Q: What is the target, and where does the binder sit?

A: It is the 50S ribosomal protein L35Ae from an unclassified Candidatus Bathyarchaeota archaeon, possibly just one domain. An antibody Fv covers a patch of strands and loops mixing hydrophobic and charged residues. All structures and outcomes here are computed predictions, plausible but unconfirmed by measurement.

Q: These are the starting sequences.

Target: MEAVFIGYRRGPKTQNPREVLIRVRGNPGALIGRKVYWVDPKGRRSVGVIVAKHGCGDVWRARFKRPPPPQLIGSMLQIA

Antibody: VH: QVQLVQSGAEVKKPGSSVKVSCKVSGGSFSYYFINWVRQAPGQGLEWMGRIIPIEGHTNYAQKFQGRVTITADESTSTAYMELSSLRSEDTAVYYCAREVFQFILDIWGQGTMVTVSS VL: DIQMTQSPSSLSASVGDRVTITCQASQDIRYYLNWYQHKPGKAPNLLISDASTLETGVPSRFSGSGSGTHFTFTISSLQPEDIATYYCQHGYSSLSTTFGQGTKLEIK

Co-folded model of the target and the binder:
Amino acid sequence: MEAVFIGYRRGPKTQNPREVLIRVRGNPGALIGRKVYWVDPKGRRSVGVIVAKHGCGDVWRARFKRPPPPQLIGSMLQIA
Amino acid sequence: QVQLVQSGAEVKKPGSSVKVSCKVSGGSFSYYFINWVRQAPGQGLEWMGRIIPIEGHTNYAQKFQGRVTITADESTSTAYMELSSLRSEDTAVYYCAREVFQFILDIWGQGTMVTVSS
Amino acid sequence: DIQMTQSPSSLSASVGDRVTITCQASQDIRYYLNWYQHKPGKAPNLLISDASTLETGVPSRFSGSGSGTHFTFTISSLQPEDIATYYCQHGYSSLSTTFGQGTKLEIK
Repeated sequence: MEAVFIGYRRGPKTQNPREVLIRVRGNPGALIGRKVYWVDPKGRRSVGVIVAKHGCGDVWRARFKRPPPPQLIGSMLQIA
Repeated sequence: QVQLVQSGAEVKKPGSSVKVSCKVSGGSFSYYFINWVRQAPGQGLEWMGRIIPIEGHTNYAQKFQGRVTITADESTSTAYMELSSLRSEDTAVYYCAREVFQFILDIWGQGTMVTVSS
Repeated sequence: DIQMTQSPSSLSASVGDRVTITCQASQDIRYYLNWYQHKPGKAPNLLISDASTLETGVPSRFSGSGSGTHFTFTISSLQPEDIATYYCQHGYSSLSTTFGQGTKLEIK
């Protein structure tokens, strides 16, 4: 399952780059707790977790220790 | 239902610039990439670039890099495409389109005719 | 950039015919290939995403298949309203997309 990385969370933690916004194709009902990851140029995986739905559409929030960098906005992430 | 409504037709002289607007109504604006695609007379579809409004992040086709600027205004739910240093070959219909996933363009604006003539 | 080459550039067929259009990518794009219908005076219309997924509301006579570098778009029984130009387009890159040159479909 794939998602598009569309940006970083804004709000009370406006400068917290560890939460990102993703759009998941389809509308699966139970994504909270699922793993999402990206791979850096050295082949290392960075794993995050989907923590909440963001609004009423197909946007979700995912938390990472090491989130994807801004140049990866618009790229796909893998959901495990 | 989501609609993309574009600004009206324009006639421009070579060397000038044009700025086309694309207003999104009936749905979310900030969380979707908005793409710009043109079609010159007798030609195919040509992708120009895109923006994700919540971040202001853009990607441009190499052919238009340096001449195209895509912007978004979240307060009016409107994206803009500005093309500078216009030439006669820039005469085309310009479309905006919503992207739901990596370059899947599901909803399109009605098109804006831009004519570049001396 | 990834180049998309469609074949044929134009064709004529009769109502009820099976129509096939092909699209070849200059590199492996997996299944990230979309098909659009474009009628004069109208906006383009997404028909098929990810090589074979029929979009909501699109008639079942339209289908797509393929992966890698070679893709096929089929209309199983051509109807008069299917007169249009058809475009393939890749979604493989996270930075850019390109369209094929288009295939103009006419009815005899």

How are residues labelled?

A: H: and L: mark the antibody's heavy and light chains; target residues have no prefix. Numbering is sequential along each chain.

Q: Before I order H:Glu55Asp with H:Phe101Leu, do they hurt binding?

A: Yes, predicted binding suffers. The shorter aspartate loses glutamate's hydrogen bond to the Tyr8 backbone and its packing on Gly7. Leucine keeps Val4 and Arg25 but misses Val24, and L:Asp50 loses its salt bridge to Arg25. Either substitution could be responsible, and the starting design remains the current lead.

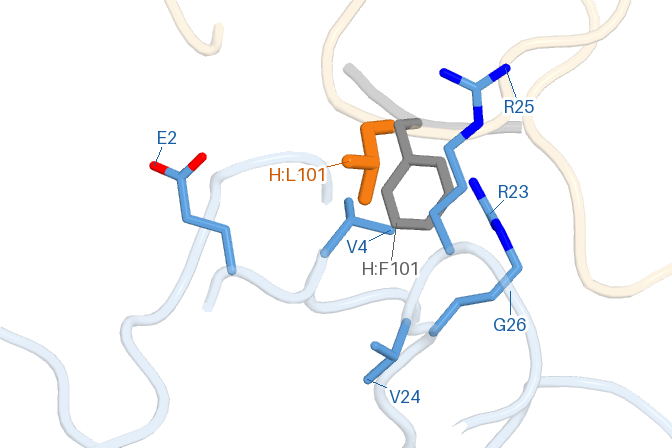
H:Phe101Leu near Val4, Val24 and Arg25, with the old side chain gray, the new one orange and target residues blue. Each close-up shows one of several predicted models, with close polar atoms joined by dashes; the discussion ignores those that don't recur across predictions.

Q: Could L:Leu95Glu cost the binder some grip?

A: Yes, the modelled grip loosens, so it is dropped. Neither side chain at this CDR-L3 position steadily touches the target, leaving the loss unexplained by contacts.

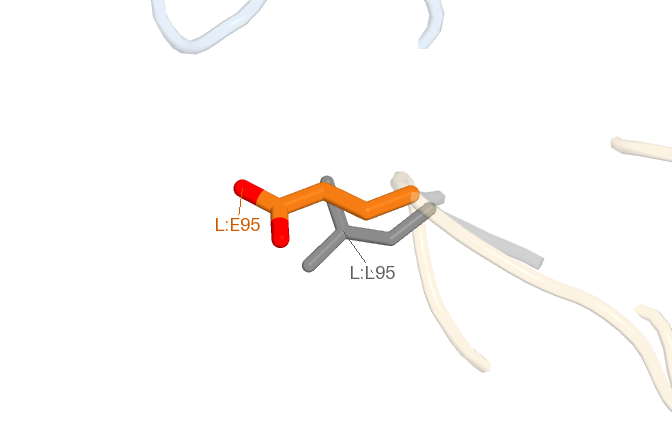
L:Leu95Glu, with no target residue close enough to draw.

Q: If we swap in H:Val100Lys, does the binder hold on differently?

A: Yes, it is predicted to hold on better, and this becomes the current lead. Both residues hydrogen-bond to Arg23 through their CDR-H3 backbone, so the contacts do not reveal why lysine helps.

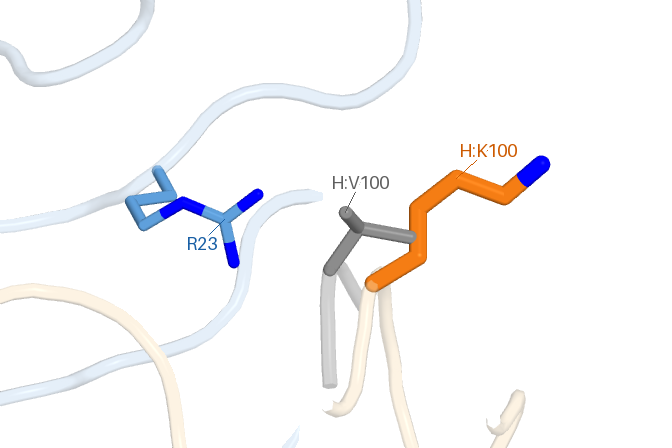
H:Val100Lys beside Arg23.

Q: Does H:Tyr31Trp make it a weaker binder?

A: Yes, far weaker in the prediction, and tyrosine stays. Tryptophan in CDR-H1 still lies against Ile6, His54 and Val59 and adds Leu21, but the hydrogen bond to His54 disappears. Extra bulk apparently cannot replace a well-placed hydroxyl.

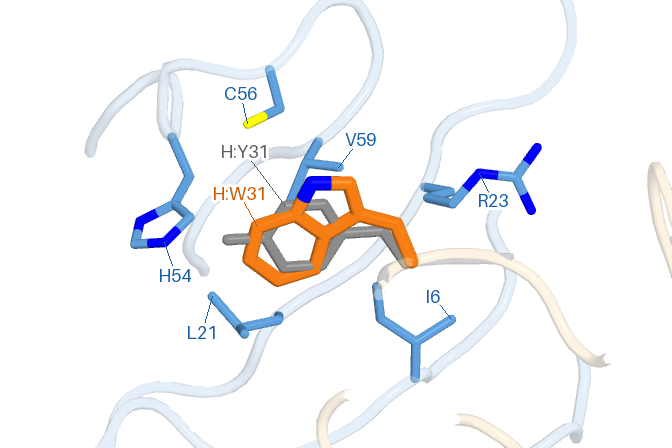
H:Tyr31Trp among Ile6, Leu21, His54 and Val59.

Q: I'm curious whether H:Phe101Tyr leaves the target bound more firmly than the current lead does.

A: No, less firmly, by prediction. The ring gains hydrogen bonds to Asp58 and the Val24 backbone but leaves Val4. Those bonds may not repay the cost of stripping water from the hydroxyl and shifting the ring. Phenylalanine stays.

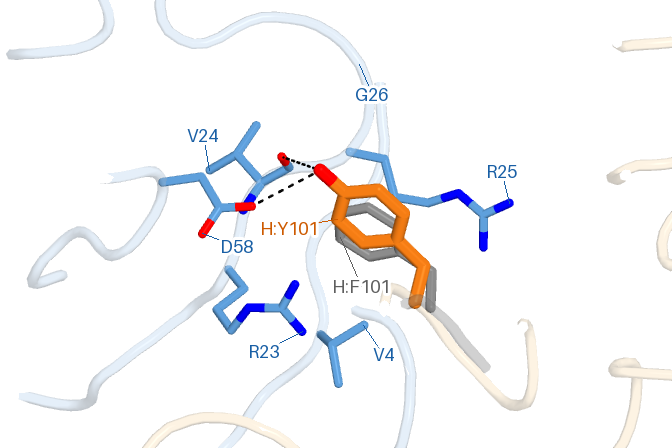
H:Phe101Tyr near Val4, Val24, Arg25 and Asp58.

Q: Before I order H:Glu55Asp alone, does it hurt binding?

A: No, it is predicted to be essentially neutral, and the current lead stands. This CDR-H2 residue keeps Gly7 while giving up Ile73 and the Tyr8 hydrogen bond, so those contacts seem dispensable. That points toward H:Phe101Leu as the first round's problem, although the background has since changed.

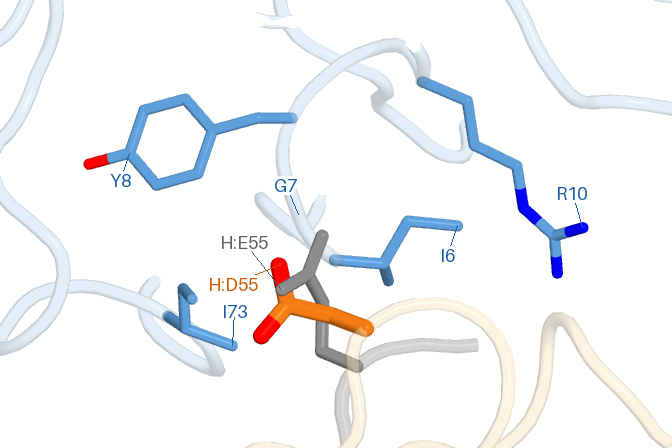
H:Glu55Asp near Gly7, Tyr8 and Ile73.

Q: Could H:Tyr32Asp cost some grip?

A: Yes, the computed grip loosens greatly, so it is set aside. Tyrosine rests against Arg23, whereas aspartate forms a salt bridge with it. An aromatic face can cover much of an arginine, which may be worth more here than pairing its charge.

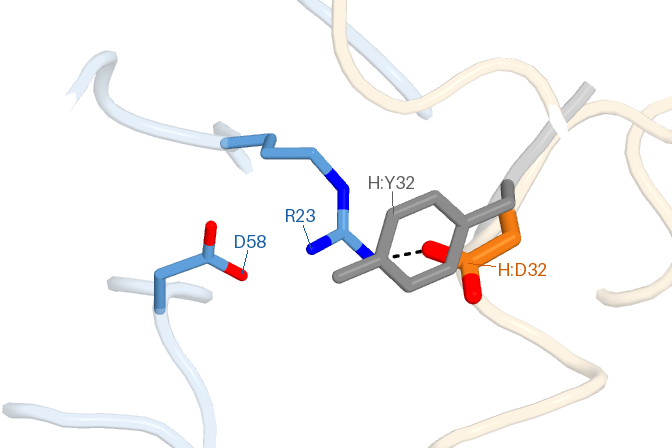
H:Tyr32Asp near Arg23 and Asp58.

Q: With H:Glu55Leu swapped in, does the hold change?

A: Yes, the predicted hold is far poorer, and glutamate stays. The model settles on no reliable binding arrangement, so there are no new contacts to compare. Since aspartate is tolerated, negative charge or polarity probably matters more than reach, perhaps because Arg10 is nearby.

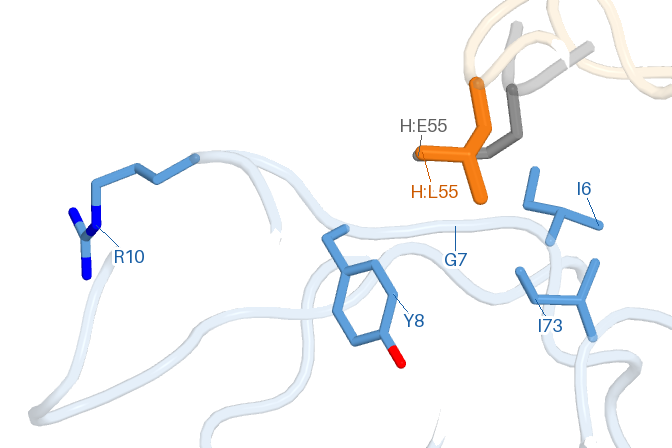
H:Glu55Leu near Gly7, Tyr8, Arg10 and Ile73.

Q: Do H:Tyr31Gln and H:Glu55Phe together weaken the binder?

A: Yes, it is predicted to be far weaker, again without a trustworthy placement, and neither is kept. One removes the ring that sits against His54 and Val59, the other the acid beside Tyr8. Both positions look sensitive from earlier rounds, but their shares cannot be separated.

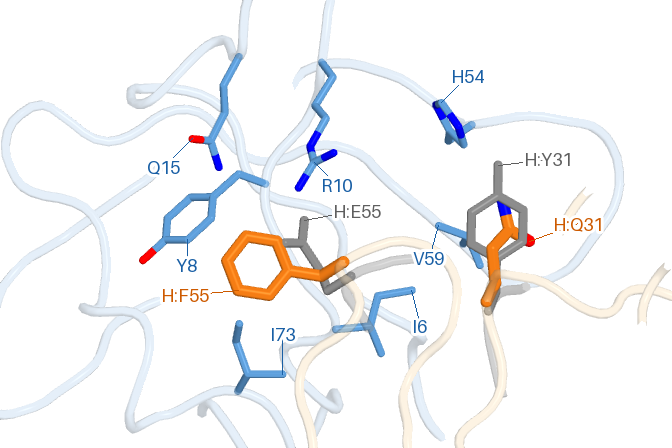
H:Tyr31Gln and H:Glu55Phe near Ile6, Tyr8, His54, Val59 and Ile73.

Q: Does L:Tyr31Lys leave the target bound more firmly?

A: No, about as firmly in the model, so the current lead is unchanged. Tyrosine in CDR-L1 hydrogen-bonds to Glu2, while lysine finds no lasting partner despite its opposite charge. That bond appears to contribute little.

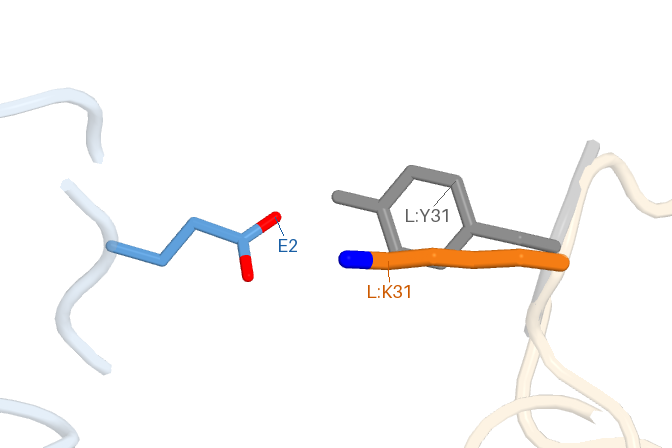
L:Tyr31Lys near Glu2.

Q: Before H:Gln102Leu goes on the order sheet, does it hurt binding?

A: No, it is predicted to help, and it joins the current lead. Glutamine touches Met76, whereas leucine reaches both Met76 and Val4. A nonpolar side chain in CDR-H3 plausibly suits these two hydrophobic neighbors better than an amide.

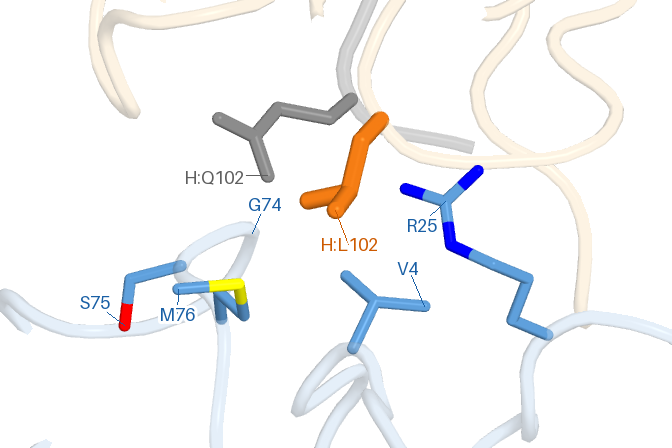
H:Gln102Leu near Val4 and Met76.

Q: Could H:Phe33Ile cost some grip?

A: Yes, the predicted grip loosens sharply, and phenylalanine stays. Its ring lies on Ile73 and Gly74, while isoleucine only grazes Ile6. H:Tyr32 and H:Lys100 also lose Arg23, and new contacts elsewhere do not compensate. Glycine leaves backbone exposed, which a flat ring probably covers better than a branched chain.

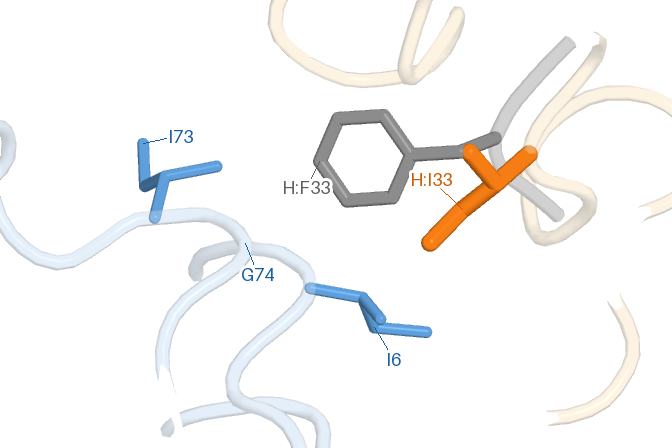
H:Phe33Ile near Ile6, Ile73 and Gly74.

Q: If we swap in H:Leu102Tyr, is the hold any different?

A: Not really; the computed hold is much the same, and leucine stays. Tyrosine keeps Val4 and Met76 and adds Ser75. Covering the hydrophobic pair seems to be what counts, with extra size tolerated but unrewarded.

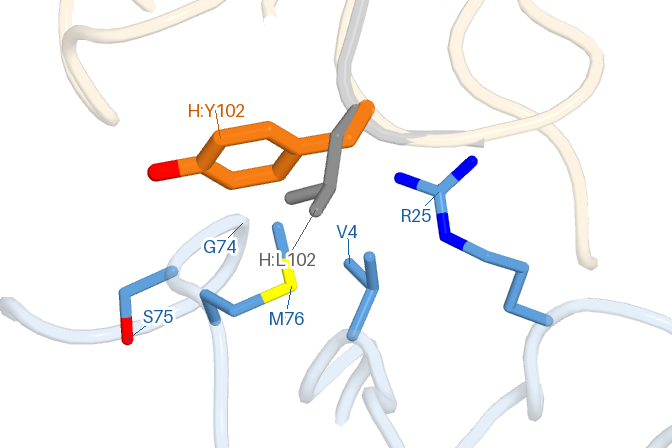
H:Leu102Tyr near Val4, Ser75 and Met76.

Q: Do H:Tyr32Phe and H:Ile104Leu together make a weaker binder?

A: Yes, a far weaker one by prediction, so both are dropped. Phenylalanine still rests on Arg23 but lacks the hydrogen bonds tyrosine makes to Arg23 and Asp58 in the current lead. H:Leu104 loses isoleucine's faint touch on Arg25. The missing hydroxyl is a reasonable suspect, though this round does not isolate it.

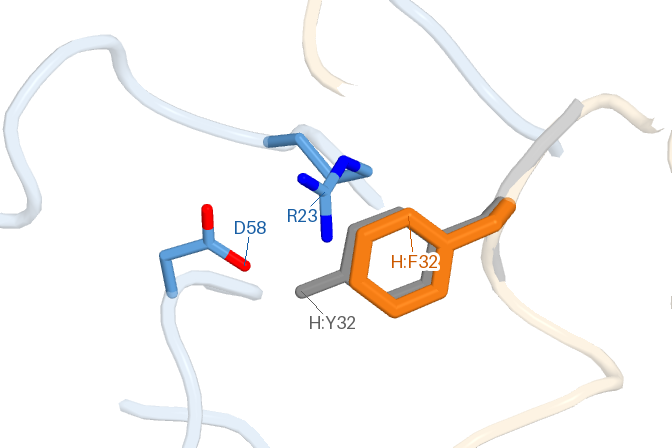
H:Tyr32Phe near Arg23 and Asp58.

Q: I'm curious whether H:Lys100Val leaves the target bound more firmly.

A: No, it is modelled as bound far less firmly, so lysine stays. The backbone bond to Arg23 persists, H:Phe101 loses Val24, and L:Ser49 and L:Glu55 gain polar contacts with Arg25. This reversal confirms the model's preference for lysine, perhaps through loop shape, but the contacts give no clear reason.

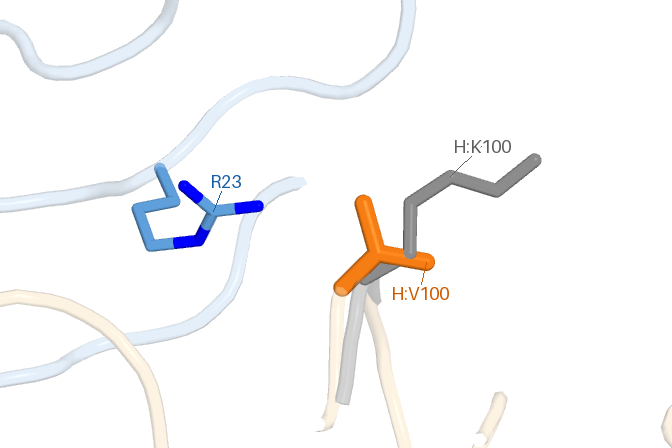
H:Lys100Val beside Arg23.

Q: Before I order H:Ile54Tyr with H:Leu102Ile, do they hurt binding?

A: No, they are predicted to help, and both enter the current lead. H:Ile54 in CDR-H2 touches only Arg10. Tyrosine spreads across Ile6, Gly7, Tyr8, Arg10 and Leu21 and hydrogen-bonds to the backbones of Tyr8 and Arg10, while H:Tyr31 gives up Ile6. H:Ile102 keeps leucine's contacts with Val4 and Met76. The tyrosine looks the likelier contributor, but neither substitution is tested alone.

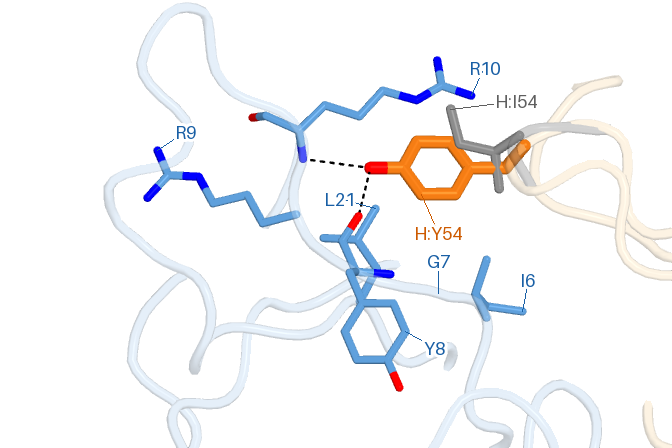
H:Ile54Tyr against Ile6, Gly7, Tyr8, Arg10 and Leu21.

Q: Which design comes out best overall?

A: That last one, predicted to bind far better than the start, with a confidently modelled interface. Relative to the start, it carries H:Ile54Tyr, H:Val100Lys and H:Gln102Ile.

Final antibody: VH: QVQLVQSGAEVKKPGSSVKVSCKVSGGSFSYYFINWVRQAPGQGLEWMGRIIPYEGHTNYAQKFQGRVTITADESTSTAYMELSSLRSEDTAVYYCAREKFIFILDIWGQGTMVTVSS VL: DIQMTQSPSSLSASVGDRVTITCQASQDIRYYLNWYQHKPGKAPNLLISDASTLETGVPSRFSGSGSGTHFTFTISSLQPEDIATYYCQHGYSSLSTTFGQGTKLEIK

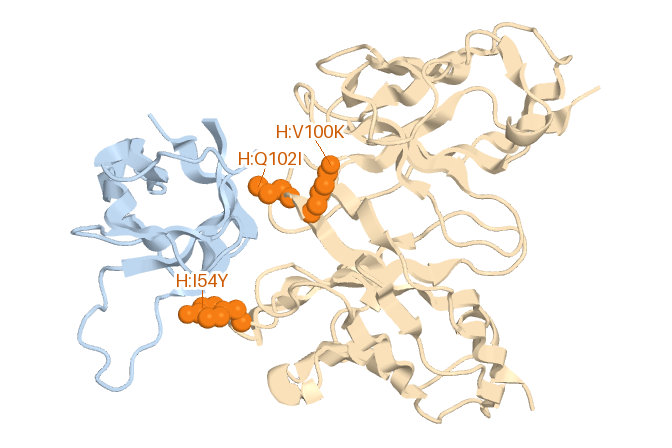
The final complex, with the target pale blue, the binder pale orange and side chains that differ from the start as orange spheres.

Q: What does this target want from a binder?

A: The predictions favor a heavy-chain interface rich in aromatic rings: H:Tyr31 bonding to His54, H:Tyr32 against Arg23, H:Phe33 over Ile73 and Gly74, and H:Phe101 against Val4 and Arg25. H:Tyr54 probably belongs with them, covering Ile6 through Tyr8 and Arg10.

They also favor an acid of either length at H:55, lysine over valine at H:100, and a side chain at H:102 that covers Val4 and Met76, as leucine, isoleucine and tyrosine do. L:Tyr31 appears more forgiving.

They argue against a hydrophobic residue at H:55, glutamate at L:95, and replacing the rings at H:31, H:32, H:33 or H:101, even with close relatives. A new hydrogen bond or salt bridge is no assurance of better predicted binding when it displaces a ring that already fits.